Designing a minibinder against a DUF4265 domain-containing protein

The surface that the binder covers on its target, a DUF4265 domain-containing protein from Bacillales, spans helices, strands and loops, and mixes hydrophobic side chains with charged ones, many of them acidic. The binder has 68 residues and meets this surface mainly through its second and third helices.

Target sequence: MRHMYGIELAIPDGKLPGFYAQVIHKIGDHVNVFDRDKLLFIVENEAEKDKLEAILQKSQMLGDGFSLLLLPPEAMVGHLDDIGFVSPNDHMFVYADQVALFTVDKASGTPADRWAAAEQWKEHVSGTIPQAEEEETIYLLDSSLTELVEGIAKAYQVQVQWLHKT

Starting binder sequence: DDDEVTEEERRLGPRERAEHVLARQLRRILTDPDYRRKVQRRRLLRRAERERRNGEGGRETLRRALAL

In silico complex, binder last:
Amino acid sequence: MRHMYGIELAIPDGKLPGFYAQVIHKIGDHVNVFDRDKLLFIVENEAEKDKLEAILQKSQMLGDGFSLLLLPPEAMVGHLDDIGFVSPNDHMFVYADQVALFTVDKASGTPADRWAAAEQWKEHVSGTIPQAEEEETIYLLDSSLTELVEGIAKAYQVQVQWLHKT
Amino acid sequence: DDDEVTEEERRLGPRERAEHVLARQLRRILTDPDYRRKVQRRRLLRRAERERRNGEGGRETLRRALAL
Repeated sequence: MRHMYGIELAIPDGKLPGFYAQVIHKIGDHVNVFDRDKLLFIVENEAEKDKLEAILQKSQMLGDGFSLLLLPPEAMVGHLDDIGFVSPNDHMFVYADQVALFTVDKASGTPADRWAAAEQWKEHVSGTIPQAEEEETIYLLDSSLTELVEGIAKAYQVQVQWLHKT
Repeated sequence: DDDEVTEEERRLGPRERAEHVLARQLRRILTDPDYRRKVQRRRLLRRAERERRNGEGGRETLRRALAL
């Protein structure tokens, strides 16, 4: 998964159509837009975010900003619309501040204890991301559940590695 | 459908297609009050959820979204 930035357009009242056409053209000329979902522009890095925000600020069209995670295509997320969205280009995004991601430390505990902990975690996760190269699963869940994850880890004497948490 | 690419847009290169789709959507926002409200409602729902997650409330923004 990759960190990205969403910037939403705000539509001011009382502008002529030509005003908006000029802003669209300026974005296209100066900003490498990775994806877009209606008025939410998605860019890959902070440099592109800063350029887009400057254009929109000058035009009084700067709306809200969002930190996003682009999920790989193999991600399996239940009820994605509750924590993210799928773009018209079939990219899966989740709001970075709403989720936490972790894996099991394979050097910790016994295989039986790691398996048992995983069975408990599975009741609370929103999704999973298989990792073929490392043969481990990334668990994705609500950011409010990090203490529950650690409590289960402690109960089974295993450790987790946090890939993303707020 | 609001998100569908037209057949004429499918014939364009990727950059030209993306600009054409955006221009069409913005024109519709400016000329179609129902479409404008739908897009603005989606924006406010995203904002309300961010505010809720950040401990900044979000209930007033949600009420505004539902009133559209």

All structures and binding outcomes here are computer predictions, and none is measured. Each step makes one or two changes to the baseline, meaning the best design so far, and every change is in the binder.

Step 1. As a result of L22V, predicted affinity for the target drops. In the starting design, Leu22 on helix 2 rests against the target's Ile24, Arg36 and Phe41. Valine is shorter and may not fill that space, but the variant cannot be placed on the target reliably, so its contacts are unknown. Leucine stays.

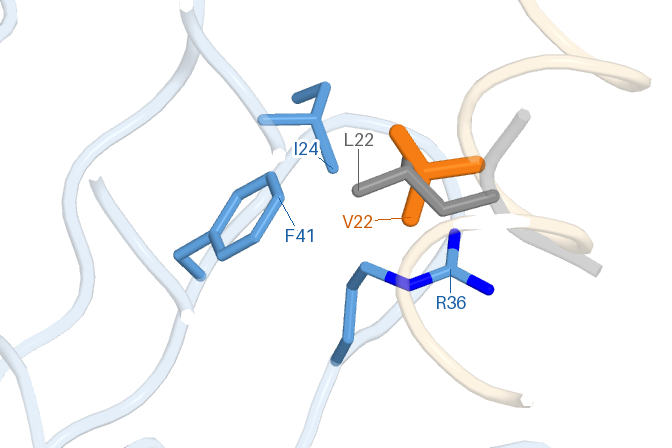
L22V beside target Ile24, Arg36 and Phe41, with the old side chain in gray, the new one in orange and the target's residues in blue. Only one of the repeated predictions is pictured each time, with dashes for its possible hydrogen bonds; a bond that most other predictions lack is treated as absent in the text.

Step 2. With Y35F, the design likely ranks below the baseline as a binder. Tyr35, on binder helix 3, only grazes the target's Lys38, and the change removes just its hydroxyl group. No dependable model of the new complex emerges, and the original contact does not explain the loss. Tyrosine stays.

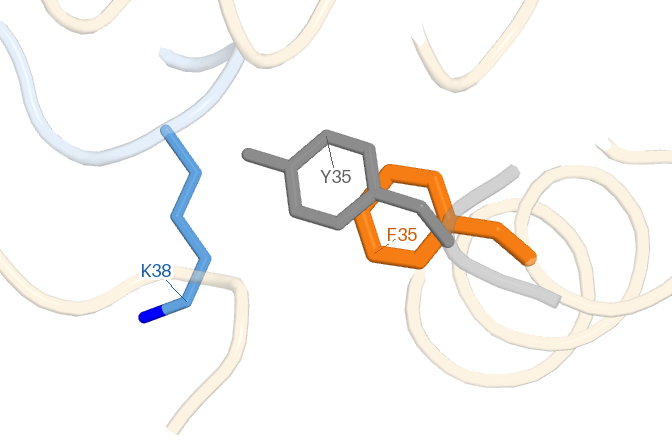
Y35F beside target Lys38.

Step 3. The change is R43I, and the predicted verdict is that it stabilizes binding. Arginine and isoleucine at this helix 3 position both lie against the target's Glu8, so the contacts offer no clear reason. Since the arginine forms no salt bridge there, a less flexible side chain may supply the same packing at lower cost. R43I enters the baseline.

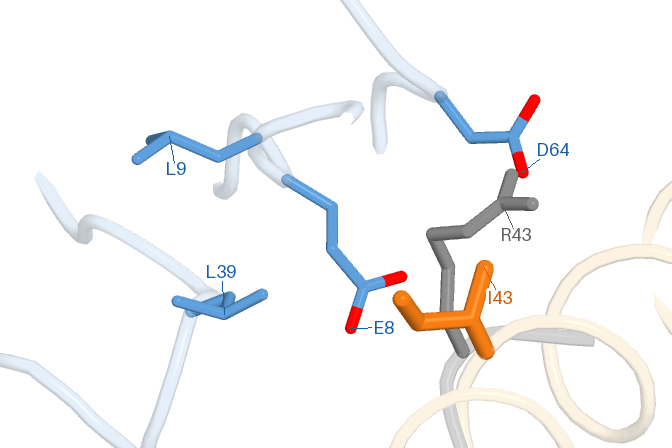
R43I with target Glu8, Leu9, Leu39 and Asp64.

Step 4. Given A23I, the variant is expected to surpass the baseline in binding the target. Ala23 on binder helix 2 hardly reaches the target's Ile24, whereas isoleucine settles against both Ala21 and Ile24 on that target helix. The larger side chain probably buries hydrophobic surface that alanine leaves open. A23I is carried forward.

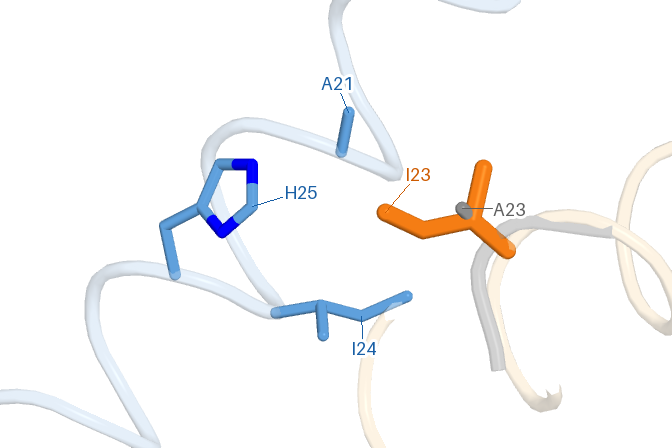
A23I with target Ala21, Ile24 and His25.

Step 5. As a result of N54R, computed affinity is neither gained nor lost. Either side chain at this helix 3 position merely brushes the target's Asp97, and the added charge yields no salt bridge. Elsewhere, the backbone of binder Ala18 gains a hydrogen bond to target Arg36, while binder Arg42 comes close to the similarly charged target Lys38. The baseline keeps Asn54.

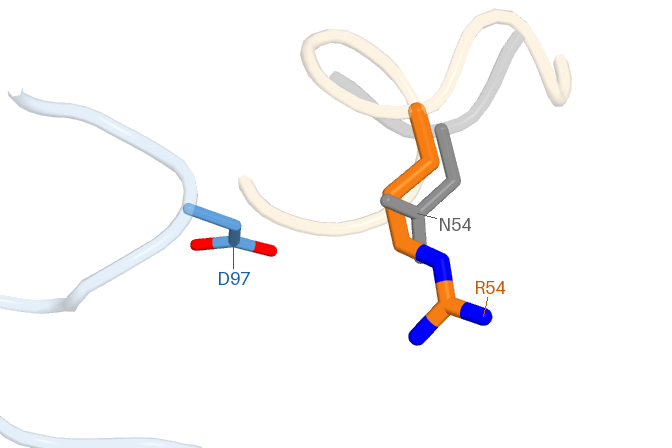
N54R beside target Asp97.

Step 6. With L26E, the binder is predicted to rank below the baseline. Leu26 on binder helix 2 covers the target's Ile24; glutamate instead forms a salt bridge with target Arg36, and the binder shifts. New contacts appear with the target's Asn89 and Asp90, but binder Arg15 leaves target Gly28, and binder Glu19 leaves target Ile24 and His25. A charge seems poorly suited to this hydrophobic spot, and the change is dropped.

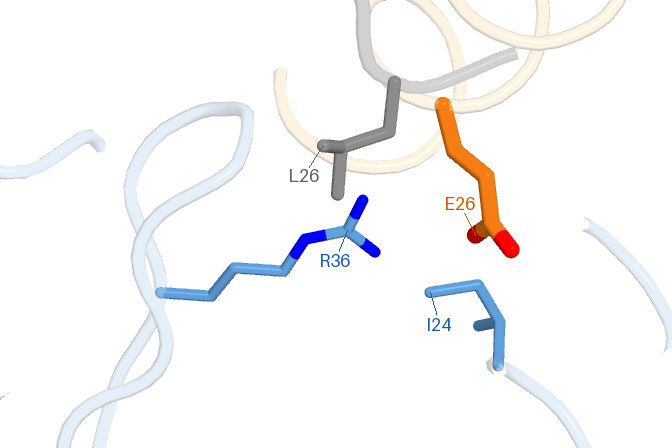
L26E with target Ile24 and Arg36, the old binder superimposed on the new pose.

Step 7. The changes are R27Y and R47S, and together they are predicted to destabilize binding. On binder helix 2, Tyr27 reaches the target's Pro17, where arginine has no lasting contact. On helix 3, Ser47 offers target Asp64 a hydrogen bond in place of arginine's packing and salt bridge. Losing that bridge is a plausible cause, though neither change is tested alone. Both are discarded.

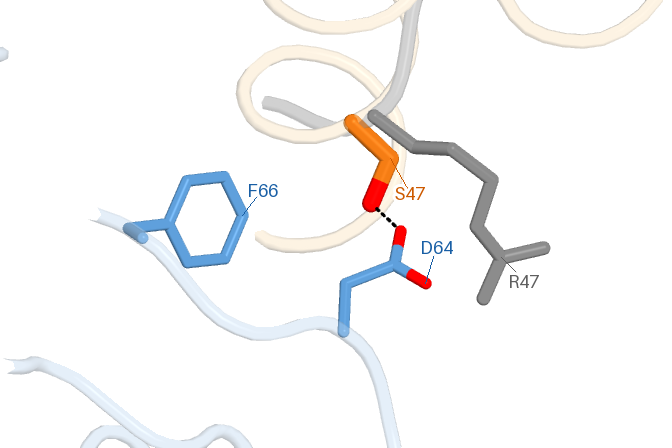
R47S with target Asp64 and Phe66.

Step 8. Given R50M, the variant is expected to fall short of the baseline in binding. Arg50 on binder helix 3 lies along the target's Asp64 and Phe66 and forms a salt bridge with the aspartate. Methionine retains only the contact with Phe66, which suggests that the charged tip matters beyond the packing of a long side chain. Arginine stays.

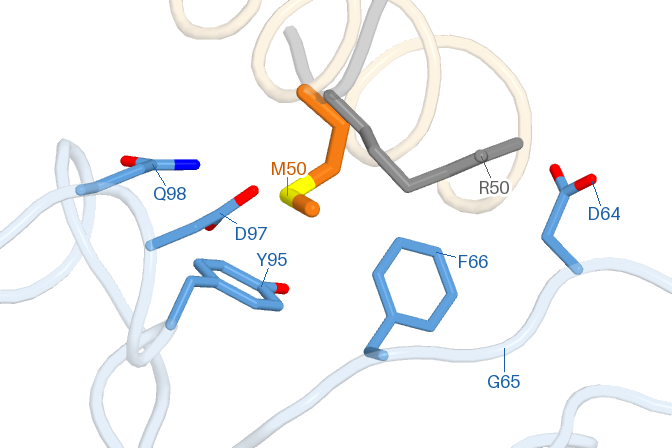
R50M with target Asp64, Gly65, Phe66, Tyr95, Asp97 and Gln98.

Step 9. As a result of E49R, the binder gains predicted affinity. Both side chains at this helix 3 position touch the target's Gln98, but arginine also donates a hydrogen bond to the backbone of target Asp81. Binder Arg53 additionally comes to rest on target Asp97. Trading a negative charge for a positive one probably suits this acidic area. E49R joins the baseline.

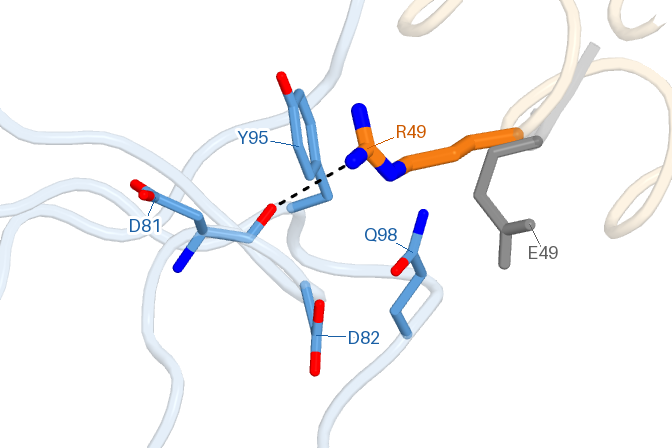
E49R with target Asp81, Asp82, Tyr95 and Gln98.

Step 10. With L22F, the design likely ranks below the baseline as a binder. The ring keeps leucine's partners and adds the target's Leu9 and Leu39. New contacts also form with target Pro88 and Asn89, yet binder Arg15 loses its packing on target Gly28 and its salt bridge to target Asp29, and binder Glu19 comes off target Ile24. The extra bulk may disturb the seating of helix 2. Leucine stays.

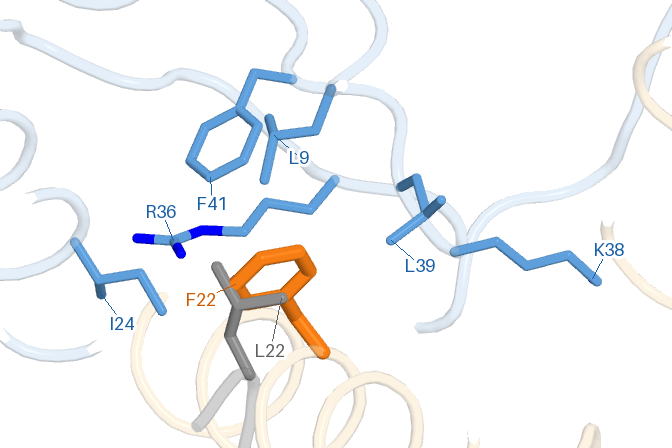
L22F with target Leu9, Ile24, Arg36, Lys38, Leu39 and Phe41.

Step 11. The change is L22I, and the computed verdict is neutral for binding. Isoleucine holds on to the target's Ile24 and Arg36 but misses Phe41. Among other adjustments, binder Asp2 gains a salt bridge to target Lys38 and binder Leu26 loses touch with target Tyr20. A side chain of leucine's size appears to be tolerated despite different branching. The baseline keeps Leu22.

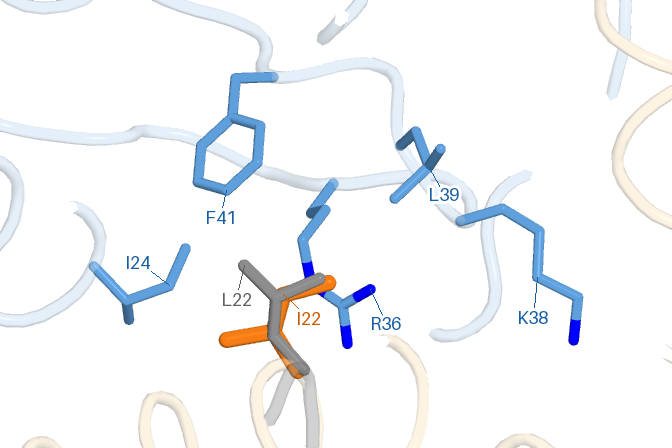
L22I with target Ile24, Arg36, Lys38, Leu39 and Phe41.

Step 12. Given L26I and I29Y, the variant is expected to bind better than the baseline. On binder helix 2, Ile26 meets the same target residues as leucine (Ile11, Tyr20 and Ile24), while position 29 switches from target Leu39 to Ile11. Binder Leu22 and Leu30 now reach target Leu9 and Ile11 respectively, and the backbone of binder Ala18 hydrogen-bonds to target Arg36. Fuller hydrophobic packing may explain the gain, but neither change can be credited alone. Both are kept.

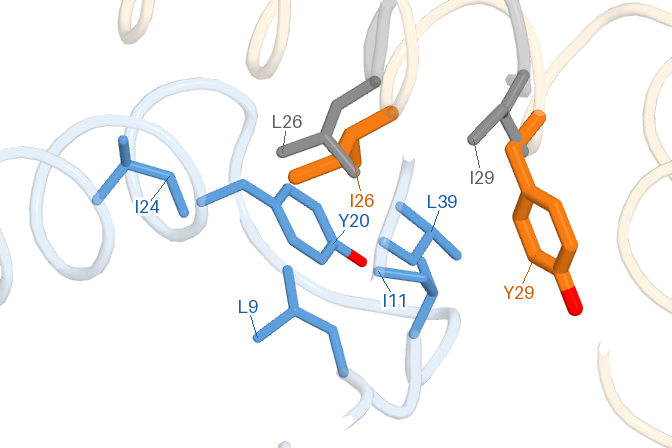
L26I and I29Y with target Leu9, Ile11, Tyr20, Ile24 and Leu39.

Step 13. As a result of I23S and R50E, modelled affinity falls. Serine gives up isoleucine's hold on the target's Ala21 and scarcely meets Ile24. Glutamate forfeits arginine's salt bridge to target Asp64, its packing on Phe66 and its hydrogen bond to the Gly65 backbone, and puts a negative charge near target Asp97. Steps 4 and 8 suggest that both changes could contribute. Neither is kept.

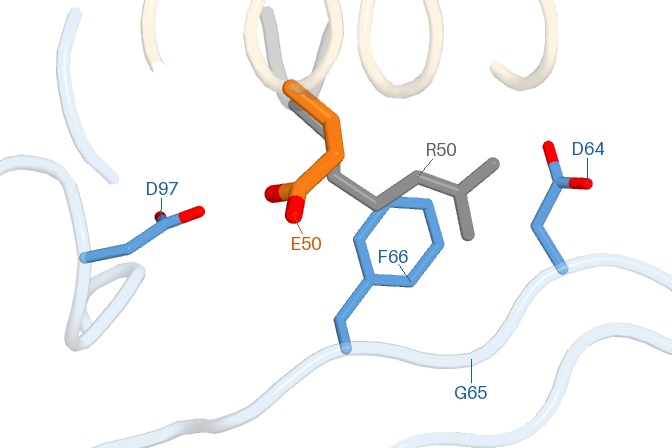
R50E with target Asp64, Gly65, Phe66 and Asp97.

Step 14. With L22Y, the binder is predicted to rank below the baseline. Tyrosine still contacts the target's Ile24, Arg36 and Phe41 but loses Leu9, and the hydrogen bond from the binder's Ala18 backbone to target Arg36 disappears. Added packing elsewhere, on target Asp37, Lys38 and Leu39, does not seem to compensate. As with phenylalanine, the ring is probably too bulky, and leucine stays.

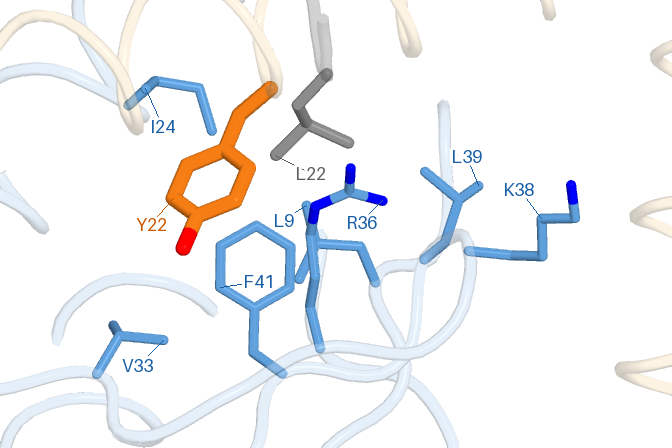
L22Y with target Leu9, Ile24, Val33, Arg36, Lys38, Leu39 and Phe41.

Step 15. The change is R42K, and its predicted effect on binding is neutral. Arg42 on binder helix 3 sits against the target's Lys38, bringing positive charges together, whereas lysine forms a salt bridge with target Asp37. The exchange looks favorable, so the contacts do not explain the lack of a gain. The baseline keeps arginine.

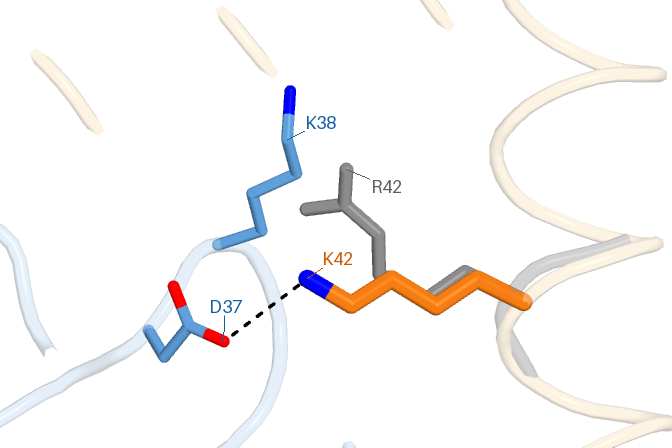
R42K with target Asp37 and Lys38.

Step 16. Given R46L, the variant is expected to bind less well than the baseline. Arg46 on binder helix 3 forms salt bridges with the target's Glu8 and Asp37, lies across Leu40, Phe66 and Tyr95, and hydrogen-bonds to that tyrosine. Leucine preserves only the packing against the aromatic rings. Binder Arg42 takes up a bridge to target Glu8, apparently without making up for the lost network. The change is dropped.

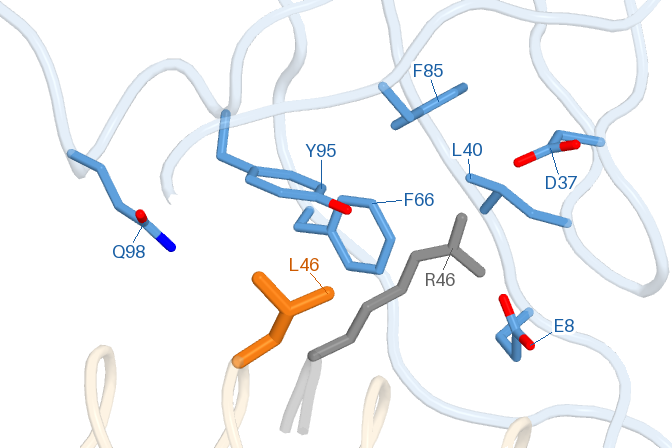
R46L with target Glu8, Asp37, Leu40, Phe66, Phe85, Tyr95 and Gln98.

Step 17. As a result of R46M, predicted affinity declines. Methionine reaches the target's Phe66, Tyr95 and Gln98 but makes none of arginine's salt bridges or its hydrogen bond, and binder Arg42 again pairs with target Glu8. Taken with the leucine result, this suggests that hydrophobic contact cannot replace the charged group here. Arg46 stays in the binder.

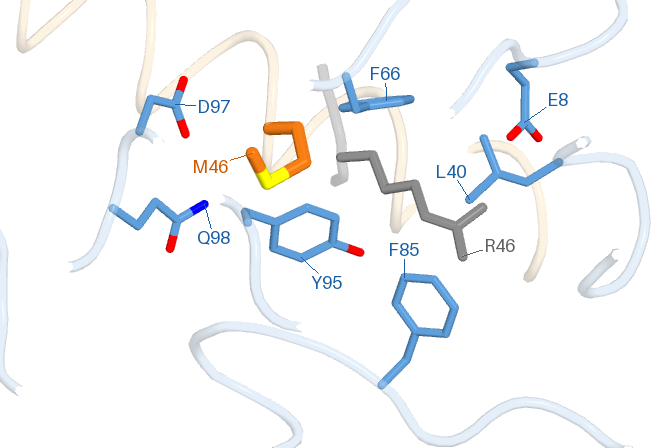
R46M with target Glu8, Leu40, Phe66, Phe85, Tyr95, Asp97 and Gln98.

The best design overall is the one from step 12, which carries A23I, L26I, I29Y, R43I and E49R. It is predicted to bind far better than the starting design, and its interface is modelled with confidence.

Final binder sequence: DDDEVTEEERRLGPRERAEHVLIRQIRRYLTDPDYRRKVQRRILLRRARRERRNGEGGRETLRRALAL

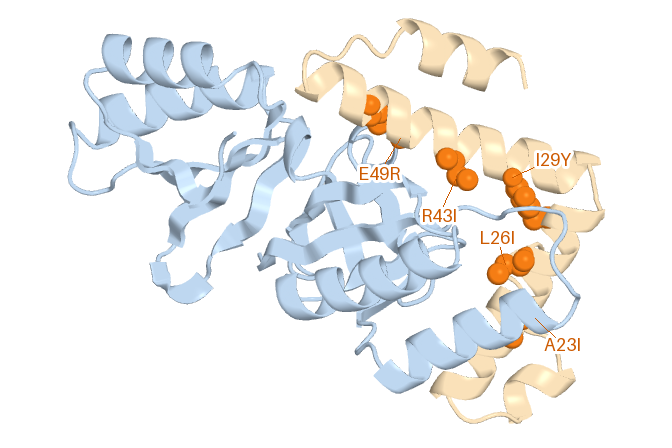
The whole final complex, with the target in pale blue, the binder in pale orange and the side chains that differ from the start as orange spheres.

The predictions favor a binder that brings a hydrophobic face on helix 2 to the target's Leu9, Ile11, Tyr20, Ala21, Ile24 and Phe41. Binder position 22 does best with a medium aliphatic side chain, leucine or isoleucine, and position 23 with isoleucine over alanine. The binder's Ile26 and Tyr29 are favored as a pair, and its Leu30 completes the face.

On helix 3, the predictions favor arginines that combine packing with polar bonds: Arg46 toward the target's Glu8, Asp37 and Tyr95, Arg50 toward target Asp64 and Phe66, and Arg49 toward the backbone of target Asp81. Binder Arg47 probably belongs with them, though the evidence comes from a paired change. The preference for charge is local, since isoleucine outperforms arginine at binder position 43 and arginine adds nothing evident at 54.

The predictions argue against valine or an aromatic ring at binder position 22, glutamate at 26, removing the hydroxyl at 35, and exchanging the arginines at 46 or 50 for nonpolar side chains. They also suggest judging any new contact by what it costs across the rest of the interface.